Q: The target is the ribosomal processing cysteine protease Prp from Agathobacter.

Target sequence: MITVTIYQRCNNQHKEIIGYEMKGHAGYAESGFDIYCSAVSVLAITTANSLEQIAHVSIKEKESDGYLKIQITDEPNEASQILLQSMILGLKGILNDNGKKFLKVNFEEV

Starting antibody Fv, numbered sequentially along each chain: VH: QVQLVQSGAEVRKPGASVKVSCKASGDTSIYYTISWVRQAPGQGLEWMGGIFIYFNTENYAQAFQGRVTITANESTSTAYMELSSLRSEDTAIYYCARDRGSSYSFAYWGAGTLVTVSS VL: DIQMTQSPSTLSASIGDRVTITCRASEGIDDDLAWYQQKPGKAPKLLIYKASRLQSGAPSRFSGSGSGTDFTLTISSLQPDDFATYYCQQGYDWPLTFGGGTKLEIK

Modelled complex:
Amino acid sequence: MITVTIYQRCNNQHKEIIGYEMKGHAGYAESGFDIYCSAVSVLAITTANSLEQIAHVSIKEKESDGYLKIQITDEPNEASQILLQSMILGLKGILNDNGKKFLKVNFEEV
Amino acid sequence: QVQLVQSGAEVRKPGASVKVSCKASGDTSIYYTISWVRQAPGQGLEWMGGIFIYFNTENYAQAFQGRVTITANESTSTAYMELSSLRSEDTAIYYCARDRGSSYSFAYWGAGTLVTVSS
Amino acid sequence: DIQMTQSPSTLSASIGDRVTITCRASEGIDDDLAWYQQKPGKAPKLLIYKASRLQSGAPSRFSGSGSGTDFTLTISSLQPDDFATYYCQQGYDWPLTFGGGTKLEIK
């Protein structure tokens, strides 16, 4: 099971996405798991790179085997929110394409 | 200011189906779940299933798998629970509930819909 | 399924008492535990989420503690409004499950 947690912060009745966490069992390579693990990993990594290189926000990254955590450390901007919403749309696509057995997406308010 | 408004009480015969609605209002968030929780007379709370509206992904308790169908209409912010093959032991109050986010702690509850199954 | 065991099932107490209700999960659930109060004829009301965080609008005399498998709800000084049934609920894994409830009665 791959678990993605999206971290939100409430700011004057607006909700901002301030980070995300991906956990997966890297050695759990049953039929079909590899494809979904790769898809989620590409989304998470590309979004992290895009936050820095396209949205120009500072991020804190923690990575290890089967684990990635991304935190926006300065003020989020419109571009960062679009990129994060694009990642969430991709996760929706994976869930709706038989990914429900391999992917769980949580939202957590901090 | 989130409010959950449920459809009215229902009476059904054994073997029939019932469909209960739950309309959410007062919130601009699109990332939430609606769960259905029932309570038989004098009994505790039982989670039946839920739907994550944005993802259109549902989960069911095993006890209800095959008998319950949970759907949603995102444009009207309305969730539906349909329970089929009704038995007398399905007589209960059916609540819809919404979490605080995705922590699955139910901060908002409907008033409940009494479903009575009698012959 | 993660089973939630509440104790006691019924508790008699007096106004002003310190009351403790316990909840045990059959496996580790981190801090994904909520506590609810329910009065007859009404929907449940969220009191505590994430094991220890007080829900907005809940009285400050309510507190929660614990992590992993063992959790407690504490009422520091029992008030007349607190006589109700209390439920714990885990939000860690599917299916979501409730404890059997604790009925808090006068005396």

A: Every structure and binding outcome here is a computer prediction, not a measurement.

Q: What does heavy-chain Phe52→Met/Asn56→Asp/Thr57→Ala do?

A: It comes out ahead in the prediction and becomes the baseline. In CDR-H2, Met52 lies against target Leu95, where phenylalanine met target Phe107. Ala57 keeps threonine's contacts with target Leu95 and Lys100, and Asp56 brings a negative charge near that lysine, though it only grazes it. Elsewhere, heavy-chain Tyr104 gains a hydrogen bond to target Val105's backbone, and light-chain Asp30 a salt bridge with target Lys23. No mutation can be credited alone.

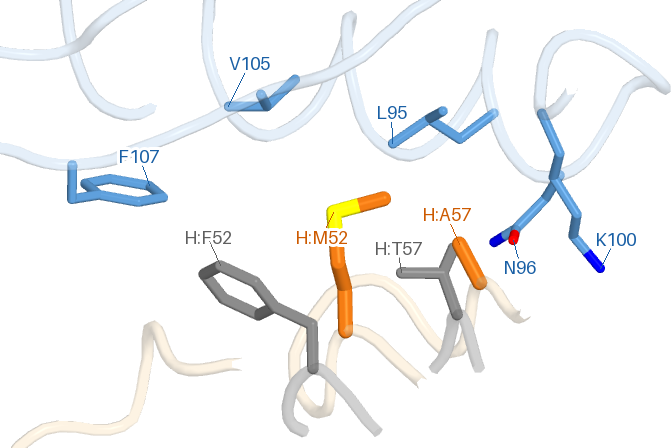
Heavy-chain Phe52→Met/Thr57→Ala near target Leu95, Lys100 and Phe107, with old side chains gray, new ones orange and target residues blue. The close-ups each come from a single predicted structure, whose polar contacts are dashed; some don't hold up in repeat predictions, and the text doesn't count them.

Q: And heavy-chain Tyr104→Phe with light-chain Lys50→Pro/Asp93→Arg?

A: It ranks far lower, with no reliable placement on the target. Phenylalanine lacks the hydroxyl that probably bonds Tyr104, in CDR-H3, to target Val105. Arg93 reverses a CDR-L3 charge beside target Met1. Lys50 has no consistent contact, but proline could distort CDR-L2.

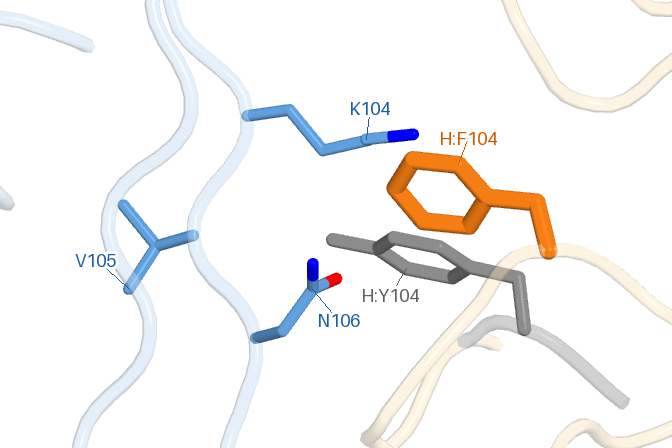
Heavy-chain Tyr104→Phe beside target Lys104, Val105 and Asn106.

Q: How about heavy-chain Tyr31→Arg/Glu58→Val/Gly101→Pro?

A: Computed binding goes down sharply, and the complex is too uncertain to show new contacts. In the baseline, Tyr31 of CDR-H1 rests on target Phe107 and Glu58 forms a salt bridge with target Lys100. Losing the ring and the acid may both matter, as may stiffening CDR-H3 where Gly101 brushes the target's strand.

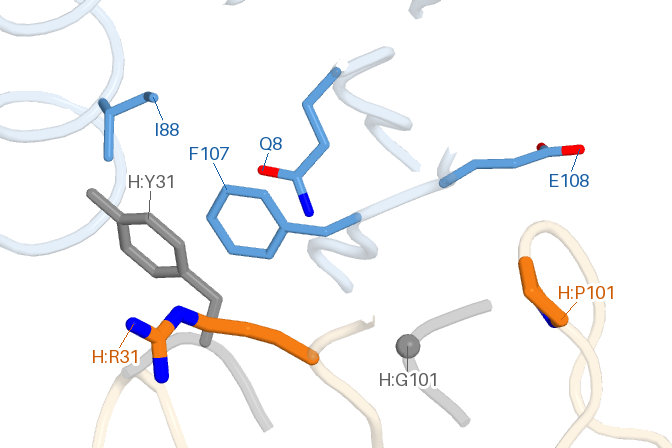
Heavy-chain Tyr31→Arg/Gly101→Pro with target Ile88, Phe107 and Glu108.

Q: What about heavy-chain Phe55→Val/Asn59→Thr with light-chain Tyr92→Gln?

A: This candidate scores far below the baseline and has no dependable pose. Phe55 nestles between the target's helix (Ile88, Leu91, Lys92, Leu95) and strand (Val105, Phe107), a largely hydrophobic patch that valine is probably too small to cover. Asn59 only skims target Lys100, and Tyr92 bonds to target Lys104 through backbone, but neither change can be ruled out.

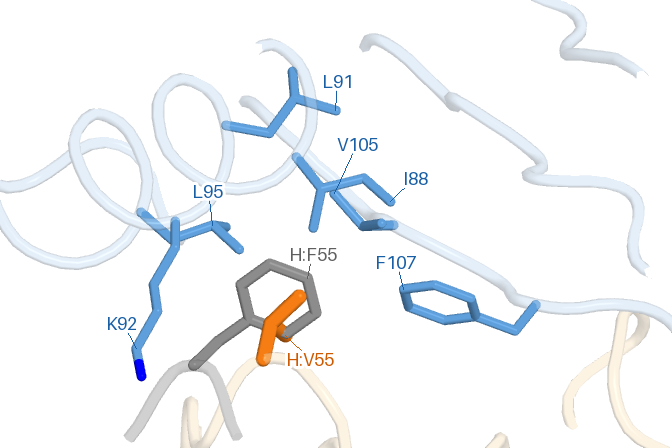
Heavy-chain Phe55→Val among target Ile88, Leu95, Val105 and Phe107.

Q: What does light-chain Gly91→Ser do alone?

A: It ranks about level, so the baseline stays. This CDR-L3 position keeps its backbone hydrogen bond to target Lys104, which needs no particular side chain. Heavy-chain Tyr104 loses its bond to target Val105 at no evident cost, suggesting that bond is dispensable.

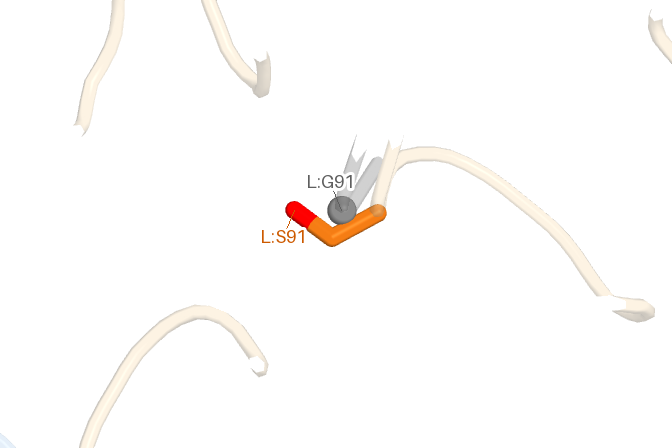
Light-chain Gly91→Ser, with no target residue near enough to draw.

Q: And heavy-chain Ser29→Asn/Ala57→Ser/Asn59→Ser?

A: It comes out behind in the prediction, its placement uncertain. Serine at 57 adds a hydroxyl where alanine meets target Leu95 and Lys100, although the starting threonine has one too. Ser29 and Asn59 merely graze target Lys15 and Lys100 respectively, so the contacts give no clear explanation.

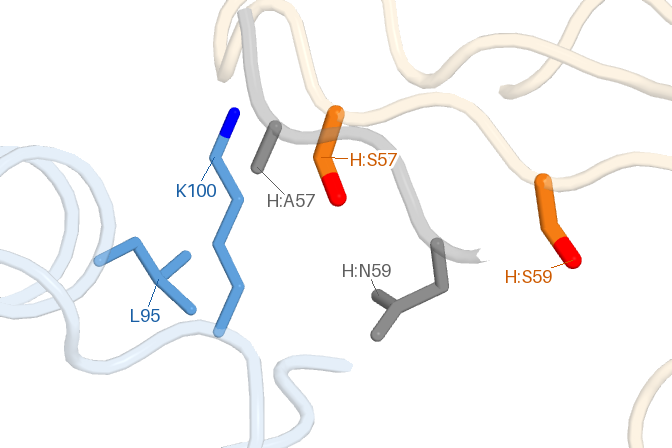
Heavy-chain Ala57→Ser/Asn59→Ser near target Leu95 and Lys100.

Q: How does heavy-chain Tyr54→Leu/Asp56→Gly/Ser102→Gly fare?

A: It ranks much lower, without a trustworthy structure. The mutations remove Tyr54's ring from target Ile88 and Lys92, and Ser102's side chain from target Glu108. The new glycines may also loosen CDR-H2 and CDR-H3.

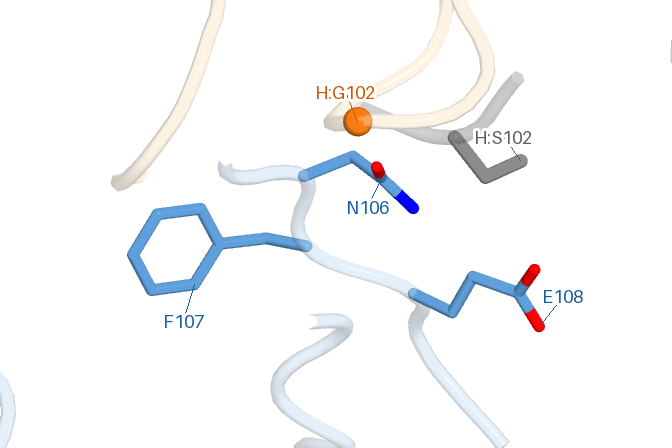
Heavy-chain Ser102→Gly, overlaid on the earlier design's pose, with target Asn106, Phe107 and Glu108.

Q: What happens with heavy-chain Tyr31→Leu/Phe55→Ser/Asp56→Asn?

A: Computed binding drops steeply, and no clear pose emerges. Both replaced rings touch target Phe107 in the baseline, and small, polar serine seems ill suited to the hydrophobic patch. Asn56 simply restores the starting residue.

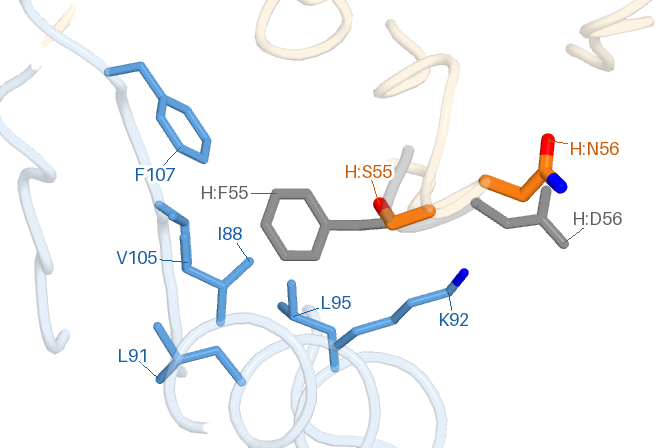
Heavy-chain Phe55→Ser/Asp56→Asn, overlaid on the earlier design's pose, with target Ile88, Leu95 and Phe107.

Q: And heavy-chain Glu58→Ala/Ser102→Asn with light-chain Asp93→Gly?

A: It falls far behind in the prediction, and its contacts cannot be read reliably. Alanine cannot keep Glu58's salt bridge with target Lys100, and glycine removes the side chain beside target Met1. Asn102 replaces a serine resting on target Glu108, with an effect that cannot be separated from the others.

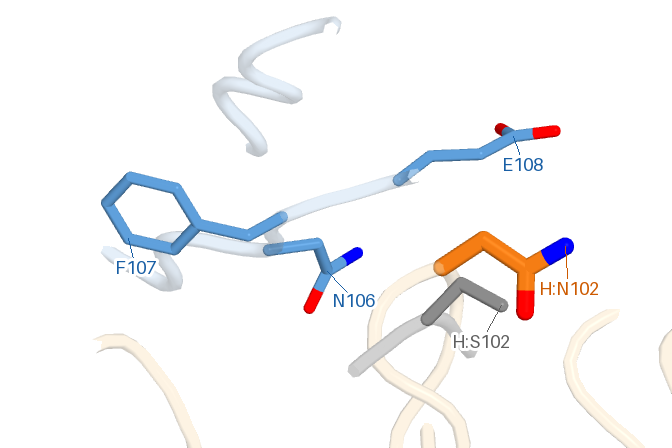
Heavy-chain Ser102→Asn beside target Asn106, Phe107 and Glu108.

Q: What of heavy-chain Tyr31→Leu/Glu58→Thr/Asn59→Gln?

A: It scores far below the baseline, with no settled pose. Again the ring on target Phe107 and the charge paired with target Lys100 disappear together. Those losses seem likelier causes than lengthening the peripheral Asn59.

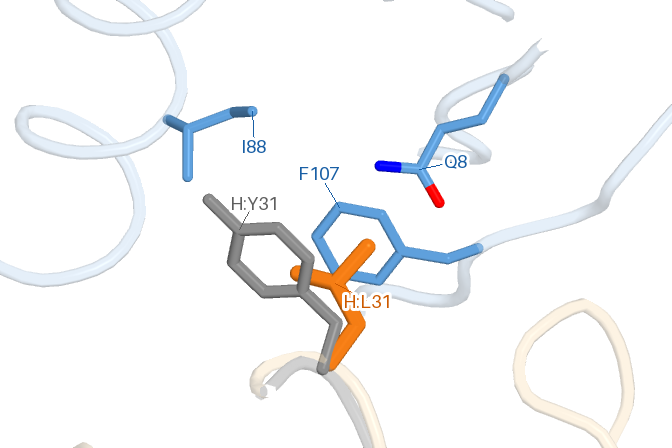
Heavy-chain Tyr31→Leu, overlaid on the earlier design's pose, with target Gln8, Ile88 and Phe107.

Q: What does heavy-chain Ser29→Tyr do alone?

A: Computed binding goes up sharply, making this the new baseline. Where serine in CDR-H1 hardly reaches target Lys15, tyrosine lies against target Gln8 and Lys15 and hydrogen-bonds to Gln8. Its long ring and polar tip seem to suit this surface.

The pose also shifts. Heavy-chain Tyr31 gains target Ile88, heavy-chain Met52 moves from target Leu95 to Phe107, and heavy-chain Asp56 makes a backbone hydrogen bond to target Lys100. Heavy-chain Phe55 and Ala57 leave target Leu91 and Lys100 respectively.

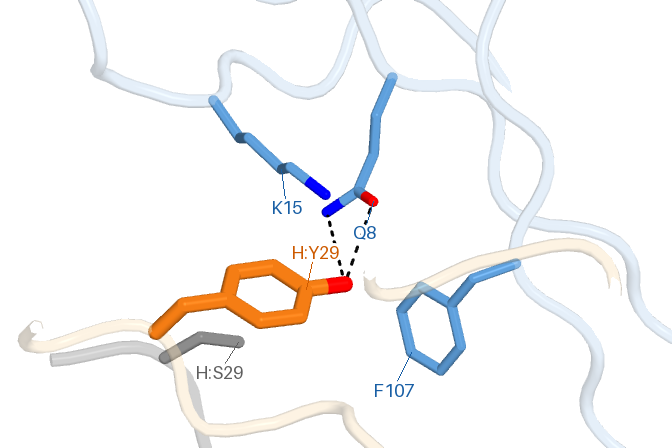
Heavy-chain Ser29→Tyr with target Gln8, Lys15 and Phe107, the old binder overlaid on the new pose.

Q: How about heavy-chain Ser102→Asn/Ser103→Thr/Ser105→Arg?

A: This CDR-H3 candidate ranks higher and is carried forward as the baseline. Asn102 trades serine's contact with target Glu108 for a hydrogen bond to target Glu109's backbone. Ser103 only brushes target Phe107, whereas Thr103 sits against target Asn106 and bonds to that phenylalanine's backbone through both its own backbone and its side chain. Arg105 has no consistent contact.

Heavy-chain Glu58's salt bridge with target Lys100 reappears, and light-chain Tyr92 and Trp94 engage target Lys104. Better pairing with the target's strand plausibly explains the gain, though no mutation is isolated.

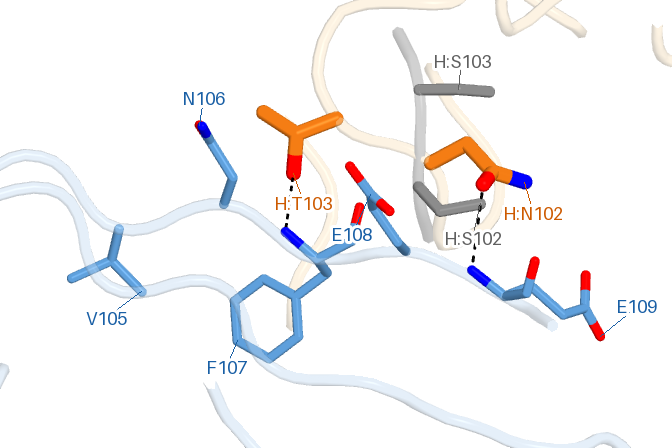
Heavy-chain Ser102→Asn/Ser103→Thr along target Val105 to Glu109.

Q: And heavy-chain Tyr29→Leu/Tyr31→Leu/Met52→Leu?

A: The prediction puts it far behind, with no convincing pose. Leucine cannot supply Tyr29's hydroxyl near target Gln8, and it reshapes the contacts of Tyr31 and Met52 around target Phe107. Hydrophobicity alone appears insufficient across these positions.

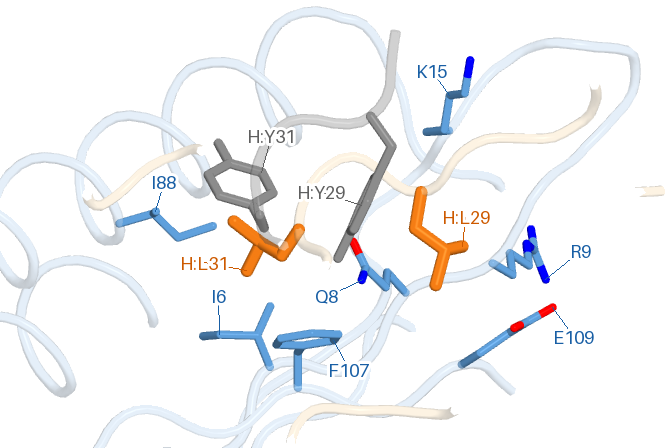
Heavy-chain Tyr29→Leu/Tyr31→Leu near target Gln8, Lys15, Ile88 and Phe107.

Q: What happens with heavy-chain Asn102→Ser/Thr103→Val/Tyr104→Phe?

A: It scores far below the baseline. Ser102 retains the bond to target Glu109's backbone, but Val103 loses both bonds to target Phe107 and leans on target Glu108 instead. Valine has threonine's shape without its hydroxyl, which suggests that group matters. However, Phe104 also loses tyrosine's faint contacts with target Lys104 and Asn106. Heavy-chain Glu58's salt bridge goes too, as does light-chain Trp94's contact with target Lys104.

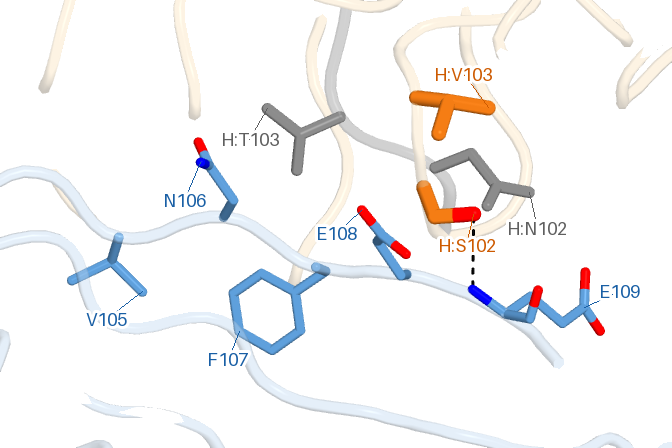
Heavy-chain Asn102→Ser/Thr103→Val along target Val105 to Glu109.

Q: How does heavy-chain Tyr31→Thr/Asp56→Ser/Thr103→Lys fare?

A: Computed binding goes down a long way, leaving the pose uncertain. Threonine is probably too short to span target Ile88 and Phe107 as Tyr31 does, and lysine replaces Thr103's strand-bonding hydroxyl with a long, charged chain. Ser56 could in principle keep the backbone bond to target Lys100.

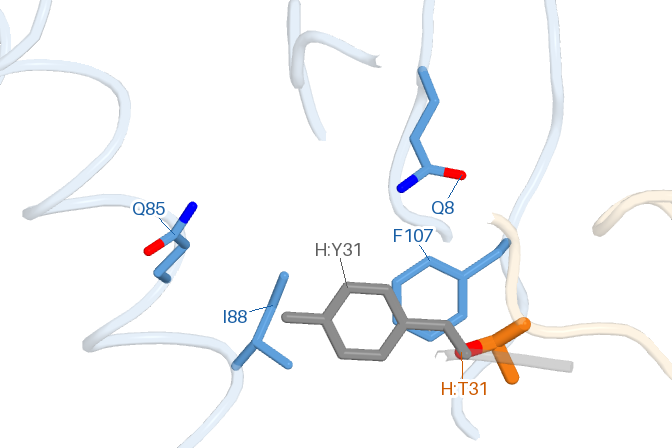
Heavy-chain Tyr31→Thr near target Gln8, Gln85, Ile88 and Phe107.

Q: Which design ranks highest overall?

A: The one with heavy-chain Ser29→Tyr/Phe52→Met/Asn56→Asp/Thr57→Ala/Ser102→Asn/Ser103→Thr/Ser105→Arg and an unchanged light chain. It ranks far above the start, and its interface is predicted with confidence.

Sequence: VH: QVQLVQSGAEVRKPGASVKVSCKASGDTYIYYTISWVRQAPGQGLEWMGGIMIYFDAENYAQAFQGRVTITANESTSTAYMELSSLRSEDTAIYYCARDRGNTYRFAYWGAGTLVTVSS VL: DIQMTQSPSTLSASIGDRVTITCRASEGIDDDLAWYQQKPGKAPKLLIYKASRLQSGAPSRFSGSGSGTDFTLTISSLQPDDFATYYCQQGYDWPLTFGGGTKLEIK

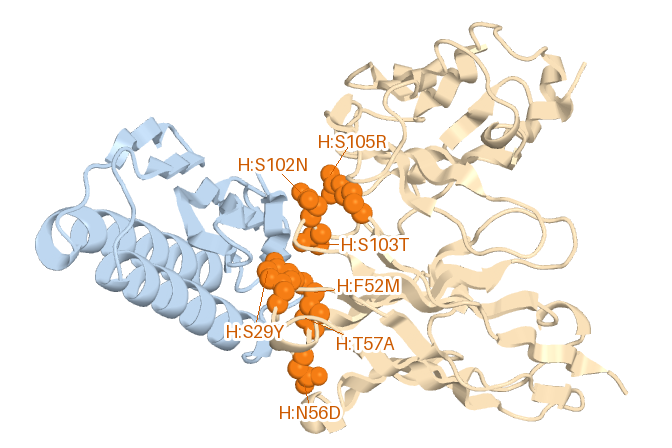
The whole final complex, target pale blue and binder pale orange, with side chains that differ from the start as orange spheres.

Q: What does this target want from a binder?

A: The predictions favor tyrosine at heavy-chain 29, reaching target Gln8 and Lys15, the only gain traced to a single mutation. They also favor aromatic rings at heavy-chain 31, 54 and 55, with Met52 alongside, over target Ile88, Lys92, Leu95, Val105 and Phe107.

Along the target's strand from Asn106 to Glu109, they favor hydrogen bonds from compact residues: heavy-chain Gly101, Asn102 and Thr103. At the edges, opposite charges pair heavy-chain Glu58 with target Lys100 and light-chain Lys50 with target Glu108, while light-chain Tyr92 and Trp94 meet target Lys104.

They disfavor replacing those rings with aliphatic or polar side chains, removing the acid at heavy-chain 58 or the hydroxyl at heavy-chain 103, and adding proline or glycine to the binding loops. These cautions are inferences, since each rests on several mutations made together.